A tryptophan in a helix of the target, a DUF2480 family protein from the FCB group, lies at a binding site otherwise made up largely of loops, where nonpolar side chains mingle with charged ones. The starting design was a 70-residue minibinder that met this site with a helix and a β-sheet. All complexes were modeled, so structures and binding outcomes alike are predictions, not measurements.

Target sequence: MSKEIVNRVANSKLITIDLSDYAPKENILIFDVKDLLFEGIILKEKDFRSCLKGFDFSRYKGGTVALYCSAEAVIPMWAYMLVSSYLIPICSNLYFGTKEEVFQKILLKNIFDIDSKRFKEKKVIVKGCSNIPLSESLYVAITQKLQNSVSSLMFGEACSAVPVYKKKK

Starting binder sequence: MDRERAQRRARRILRLLPKDVTFVRIERQRRGGEPYYQVVFKEEDGYYDYAEVEPDLLEEFFELFPERNQ

Computed backbone of the complex, before any changes:
């Protein structure tokens, strides 16, 4: 009786990780360079610089910003640097990419920032189901981050886990 | 992009460029292994204008560049 109860309690101490818990909590704001192009097609340096000098950046204050260009146009690298120079003192975080790309970049960064010592010698299950799309790179990253710390790594749910890695001896 | 769409884009660029720009250079760049080209023009006041022209249309573009205002 007590051995079975203790075994159930010990097994319930499995650590389950939902990768969606590492997603950014805040909305990602967009700065689209297309809006600064002449007719959406030509970058005119003089007009580009003038527009940025007069631009109201207040909506980006303290935010996470995705910087990209949605136009079918080649944007010189200095132009991205110039936009960045205006955004950096105002926003909390700045990334290049679409909103979706930036969302995945932040998620990946948060996984790599995990303190793997918290999982030392633990049995860990990475959940297979999530409310948000999770790319393959995130599952590779959590494996890379934790494999050398855990006693075992599994995928799915506690009652139907798929084994991935088990520490030998 | 199909060729007709790319040709219309190139001709739109020719129309939109200021009359007094001079050609400076073409910069070949790569994005994820795909080449793309910046065509760089200089305005009379020293500022630069940047546009993209499809690689296979560059010859046609520069044949039309001197005559774009006729």
């Amino acid at each position: 009786m007590s051995k079975e109860i203790v075994n159930r309690v010990a097994n319930s101490k499995l650590i389950t990780i939902d990768l969606s818990d590492y997603a950014p909590k805040e909305n990602i704001l967009i700065f689209d360079v297309k809006d600064l192009l002449f007719e959406g097609i030509i970058l005119k340096e003089k007009d580009f610089r003038s527009c940025l000098k007069g631009f109201d950046f207040s909506r980006y204050k303290g935010g996470t910003v995705a910087l990209y260009c949605s136009a079918e146009a080649v944007i010189p690298m200095w132009a991205y640097m110039l936009v960045s120079s205006y955004l950096i003192p105002i926003c909390s975080n700045l990334y290049f990419g679409t909103k979706e790309e930036v969302f995945q970049k932040i998620l990946l960064k948060n996984i790599f920032d995990i303190d793997s010592k918290r999982f030392k010698e633990k049995k860990v299950i990475v959940k297979g189901c999530s409310n948000i799309p999770l790319s393959e790179s995130l599952y590779v990253a959590i494996t890379q981050k934790l494999q050398n710390s855990v006693s075992s790594l599994m995928f799915g749910e506690a009652c139907s886990a798929v084994p991935v890695y088990k520490k030998k001896k | 992009m199909d060729r007709e769409r790319a040709q219309r884009r190139a001709r739109r660029i020719l129309r939109l460029l200021p009359k007094d720009v001079t050609f400076v250079r073409i910069e070949r760049q790569r994005r994820g292994g795909e080449p793309y080209y910046q065509v760089v023009f200089k305005e009379e006041d020293g500022y630069y204008d940047y546009a993209e022209v499809e690689p296979d249309l560059l010859e046609e573009f520069f044949e039309l560049f001197p005559e774009r205002n006729q």

Mutations were made in the binder, and each trial was compared with the baseline, the best design up to that point.

Trial 1 tested R9V+Q38V, which was predicted to bind far worse. In the first helix, binder R9 had rested against target I41 and hydrogen-bonded to the backbone of target E72, while Q38 in the second strand had touched target V74 and P76. Valine is shorter than either and has no polar side-chain group. The variant could not be placed reliably on the target, so the cause remained unresolved.

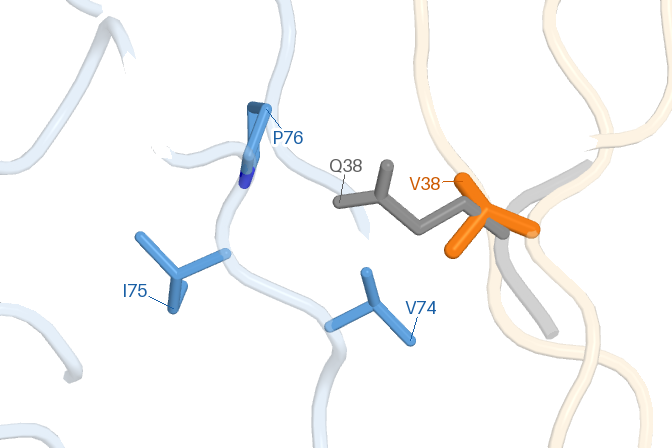
Q38V beside target V74, I75 and P76, with the old side chain in gray, the new one in orange and target residues in blue. Only one of the repeated predictions is pictured each time, with dashes for its possible hydrogen bonds; the discussion ignores those that don't recur across predictions.

In trial 2, Y47N was predicted to be severely damaging. The tyrosine, in the binder's third strand, had lain against target E45 and K46. Asparagine offers much less surface, but with no dependable model of the complex that explanation was tentative.

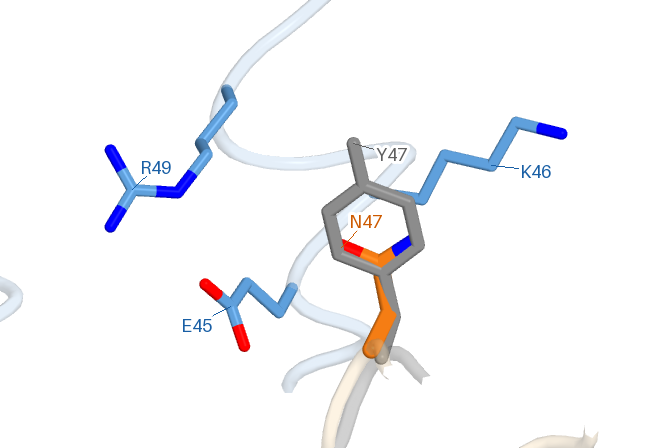
Y47N with target E45, K46 and R49.

Trial 3 introduced D49L, and the variant was predicted to bind better. The third-strand aspartate had touched target K44 without forming a salt bridge, whereas leucine reached both K44 and target I42. A nonpolar side chain plausibly suited the isoleucine and the lysine's hydrocarbon stem better than a carboxylate did. Elsewhere, binder L17 left target I42, and Q29 replaced Q38 against target V74. D49L entered the baseline.

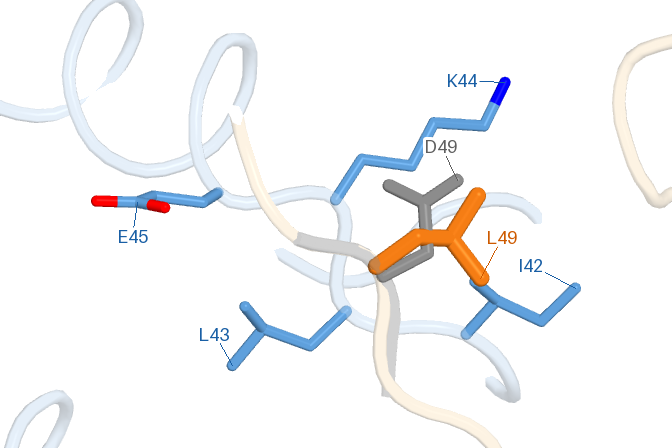
D49L near target I42, L43, K44 and E45.

R31K, in trial 4, was predicted to be tolerated, with essentially no change. The first-strand arginine had contacted target E72 and A73 and hydrogen-bonded to the A73 backbone. Lysine lay against target V74 instead, apparently an even exchange. The baseline kept arginine.

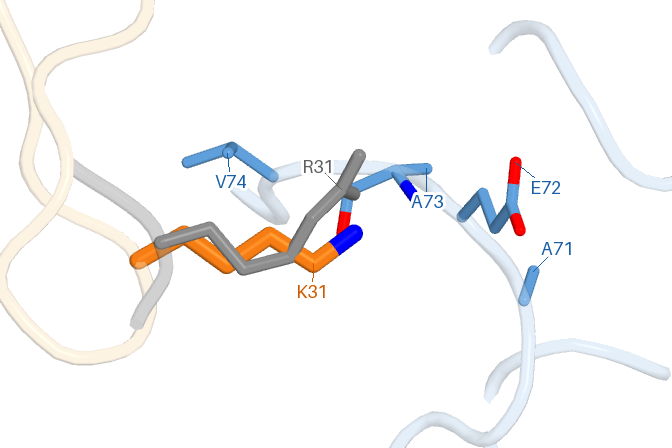
R31K alongside target A71, E72, A73 and V74.

Trial 5 combined Y47N+E52M and was predicted to be advantageous. Binder N47 stayed against target K46 and formed hydrogen bonds to target D47 and the backbone of E45 and K46. Further along the third strand, methionine gave up the glutamate's hydrogen bond to the target V74 backbone but covered E72 as well as A73 and V74, removing a negative charge near acidic E72. Binder D45 traded its salt bridge with target K46 for a backbone hydrogen bond.

Because Y47N alone had been damaging in the starting design, its effect seemed to depend on D49L, E52M or both. The pair was carried forward, with neither mutation's share established.

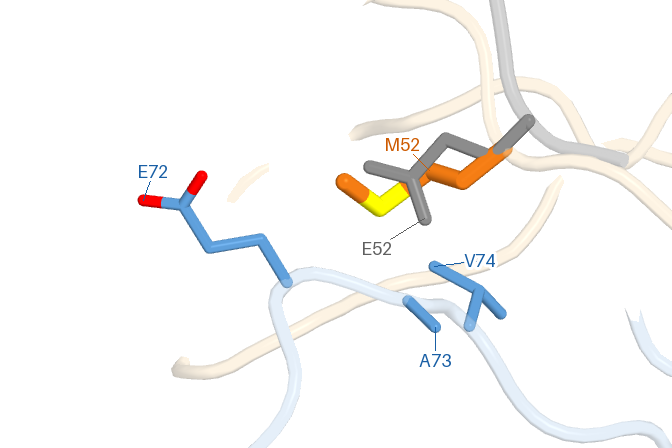
E52M with target E72, A73 and V74.

For trial 6, Q29A+M52F was predicted to bind better. Alanine in the first strand only grazed target V74, which the glutamine had contacted. Phenylalanine kept the methionine's partners and added target I41, so the ring spanned two stretches of target loop. Binder I13 also reached target I42, and R9 switched to a salt bridge with target E72, while R12 lost its salt bridge with target E39. Wider nonpolar coverage was a plausible reason for the gain, although Q29A may have contributed. Both joined the baseline.

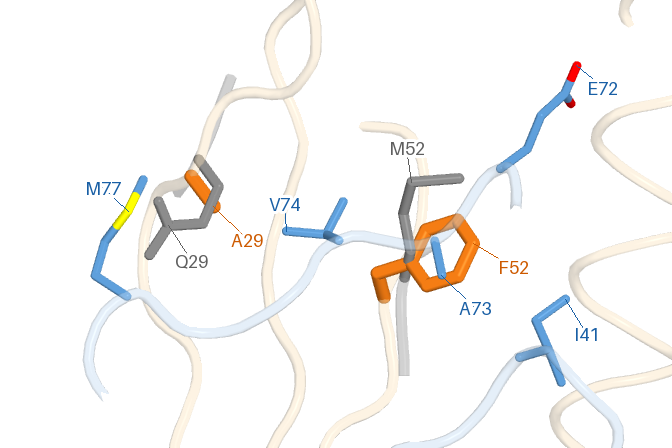
M52F and Q29A near target I41, E72, A73, V74 and M77.

Trial 7 made Y50E, which was predicted to bind far worse. This third-strand tyrosine had nestled against target L43, P76 and W78 and hydrogen-bonded to W78. Glutamate preserved that bond, the P76 contact and the backbone pairing with L43, but no longer covered the L43 and W78 side chains. Binder F52 also lost target I41. Hydrogen bonds apparently could not compensate for replacing a ring with a charge in this nonpolar patch.

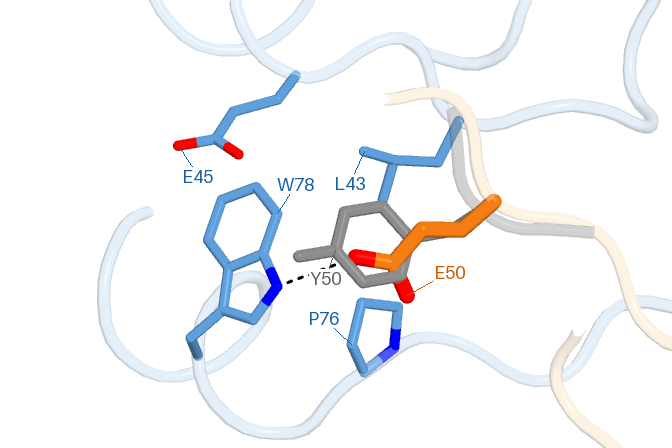
Y50E among target L43, E45, P76 and W78.

In trial 8, L16F was predicted to be damaging. Like the leucine in the first helix, phenylalanine touched target F38 and E39, and it also reached I41. However, binder R9 and F52 both lost target I41 as R12 moved against it, suggesting that the larger ring disturbed the existing fit.

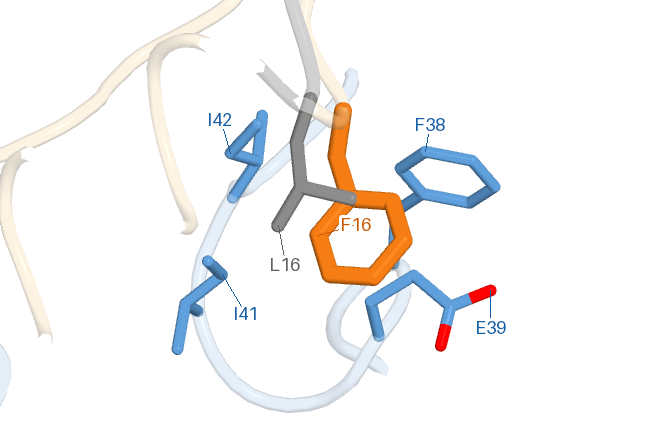
L16F beside target F38, E39, I41 and I42.

Y48Q+Y50W, in trial 9, was predicted to bind worse. Binder Q48 maintained the backbone pairing with target E45 and added another hydrogen bond to it. W50 still covered target L43, P76 and W78 but lacked the tyrosine's hydrogen bond to W78, and binder I13 and F52 lost target I42 and I41, respectively. The bulkier ring may have fitted less well, though its effect was not separated from that of Y48Q.

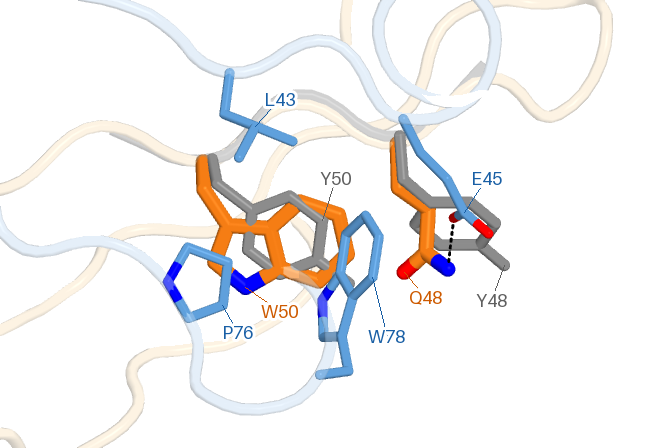
Y50W and Y48Q with target L43, E45, P76 and W78.

Trial 10 tested Q38L, which was predicted to bind about as well as the baseline. Binder Q38 had hydrogen-bonded to the target V74 backbone and touched P76. Leucine replaced that bond with nonpolar contact along target V74, I75 and P76, while binder F52 drew away from target E72. Gains and losses seemed to balance, and glutamine was retained.

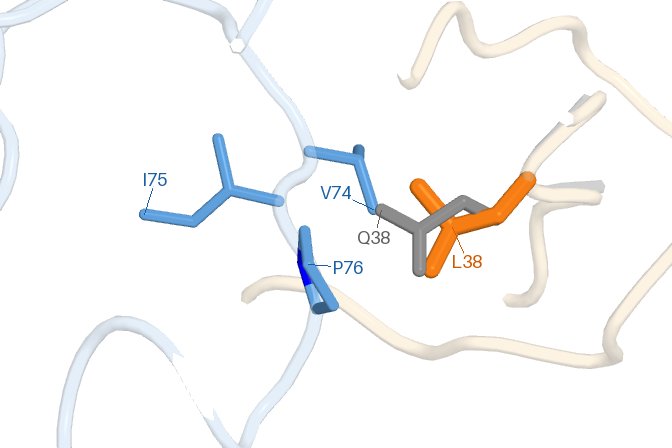
Q38L against target V74, I75 and P76.

The pair R9H+R31K was predicted to be damaging in trial 11. Binder H9 still touched target I41 but replaced the salt bridge to target E72 with direct contact and a bond to its backbone. K31 kept the arginine's hydrogen bonds to the backbone of target A71 and A73, yet lost E72, and binder F52 lost both I41 and E72. Weaker charge pairing may have mattered, but R31K had been tolerated only on an earlier baseline and could not be excluded.

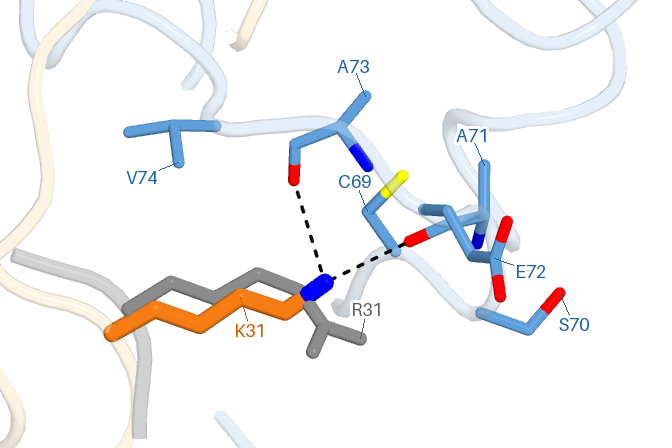
R31K near the target loop from C69 to V74.

Trial 12 brought R5H+F52K, and the variant was predicted to bind worse. In the first helix, histidine touched and hydrogen-bonded to target E72 where arginine had formed a salt bridge. Lysine at binder position 52 retained target A73 and V74 but lost I41 and E72. Either the lost ion pair or the missing ring could have been responsible.

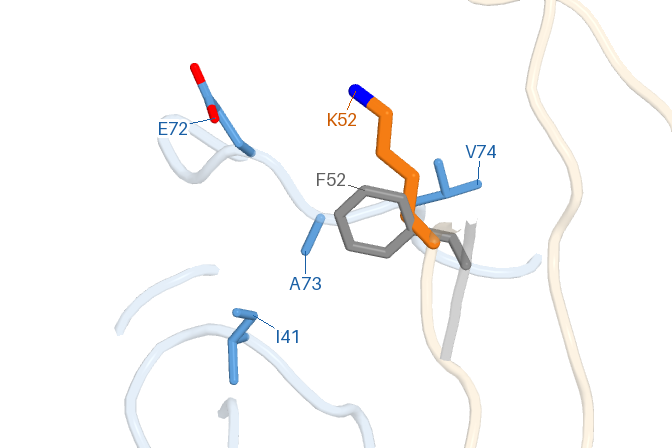
F52K with target I41, E72, A73 and V74.

In trial 13, R31K+N47Q was predicted to bind worse. Binder K31 again bonded to the backbone of target A71 and A73, shifting its other contact from E72 to V74. Q47 hydrogen-bonded to the backbone of target E45, K46 and D47 and additionally touched K44. With so much preserved, the contacts offered no clear explanation.

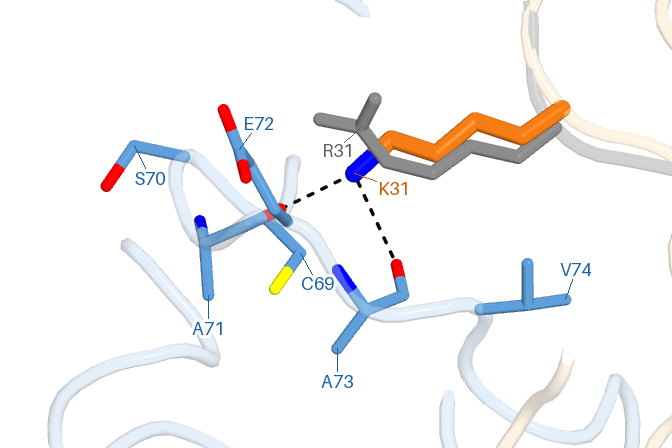
R31K beside target C69, S70, A71, E72, A73 and V74.

Trial 14 examined R31L, which was predicted to be damaging. Leucine touched target V74 but could not supply the arginine's hydrogen bonds to the backbone of target A71 and A73. Binder R9 also lost its salt bridge with target E72, and F52 lost target I41. Together with the tolerated lysine, this suggested that position 31 favored a long, positively charged side chain.

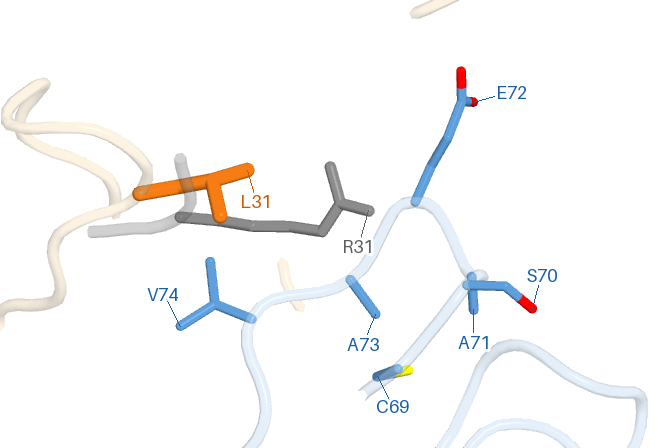
R31L with the target loop from C69 to V74.

R12K+Y50Q, in trial 15, was predicted to bind worse. Binder R12, in the first helix, had hydrogen-bonded to the target E39 backbone, whereas lysine only brushed E39 and I41. Q50 kept the backbone pairing with target L43 and the P76 contact, but lost W78 and the L43 side chain. This echoed Y50E, although R12K may have shared in the cost.

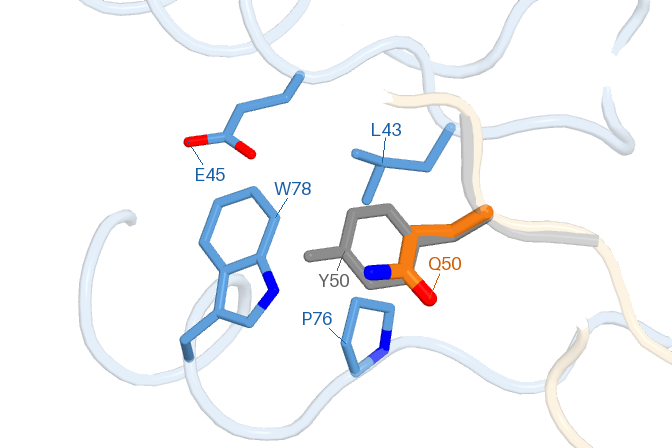
Y50Q near target L43, E45, P76 and W78.

Trial 16 paired R31Y+Y36R and was predicted to be damaging. Tyrosine at binder position 31 found no stable partner, forfeiting the bonds to the backbone of target A71 and A73. In the second strand, R36 touched target V74 as the tyrosine had, while binder F52 lost target I41 and E72. The result was consistent with R31L, but Y36R was not tested alone.

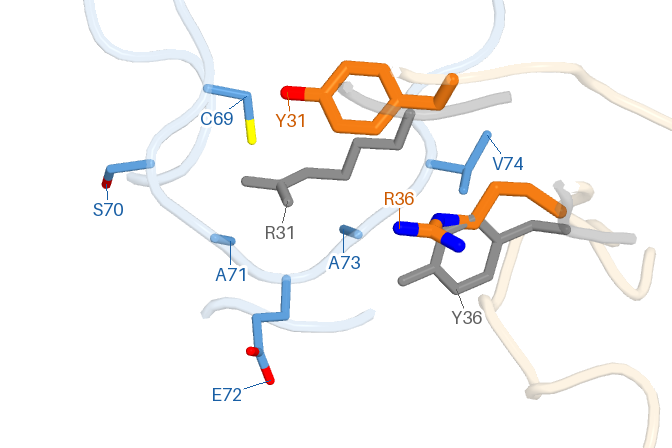
R31Y and Y36R alongside the target loop from C69 to V74.

In trial 17, R30L+N47K was predicted to bind far worse. Binder R30, in the first strand, had only skimmed target V74, and leucine made no lasting contact. K47 lay against target E45 and K46 but lost the asparagine's hydrogen bonds and placed a positive charge near target R49. Those changes offered a likely explanation, though an effect of R30L remained possible.

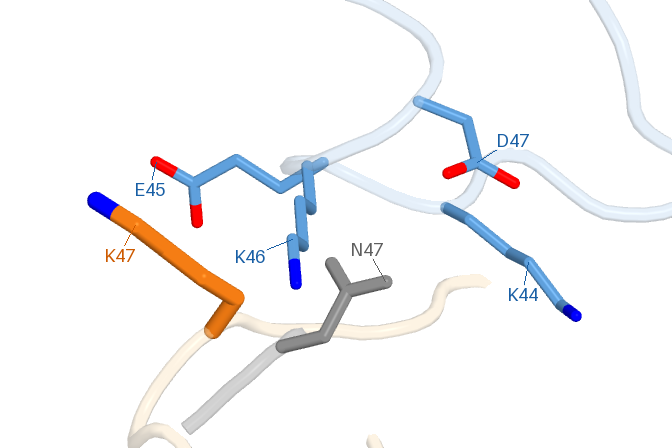
N47K with target K44, E45, K46 and D47.

The best design overall came from trial 6 and carried Q29A+Y47N+D49L+E52F relative to the starting design. It was predicted to bind far better than the start, with a confidently modeled interface.

Final binder sequence: MDRERAQRRARRILRLLPKDVTFVRIERARRGGEPYYQVVFKEEDGNYLYAFVEPDLLEEFFELFPERNQ

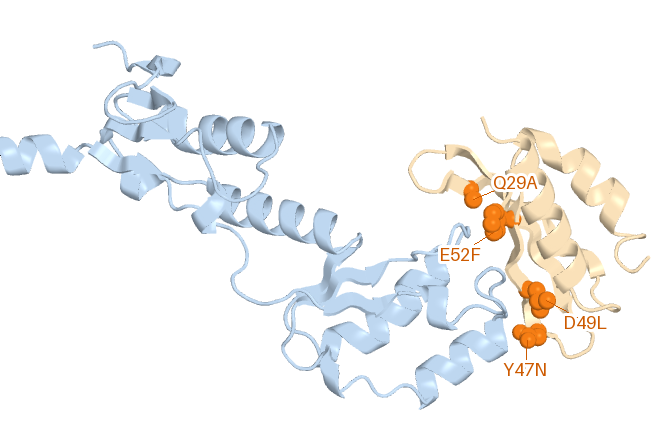
The whole final complex, with the target in pale blue, the binder in pale orange and side chains that differ from the start as orange spheres.

The predictions favored a binder whose third strand paired with the backbone of target L43 and E45. Along that strand, they favored tyrosine at position 50 to cover target L43, P76 and W78, and leucine at 49 against target I42 and K44. Phenylalanine at 52, spanning target I41 and E72 to V74, and asparagine at 47, bonding to target E45 to D47, were favored in combination with other mutations. Around this core, the best model had binder R5 and R9 paired with target E72, R12 bonded to the E39 backbone and R31 bonded to the backbone of A71 and A73. Binder position 38 accepted glutamine or leucine.

The clearest changes to avoid were an acid at binder position 50, leucine at 31 and phenylalanine at 16. Evidence from paired mutations also weighed against lysine at 47 or 52, glutamine or tryptophan at 50, and histidine in place of the arginines facing target E72.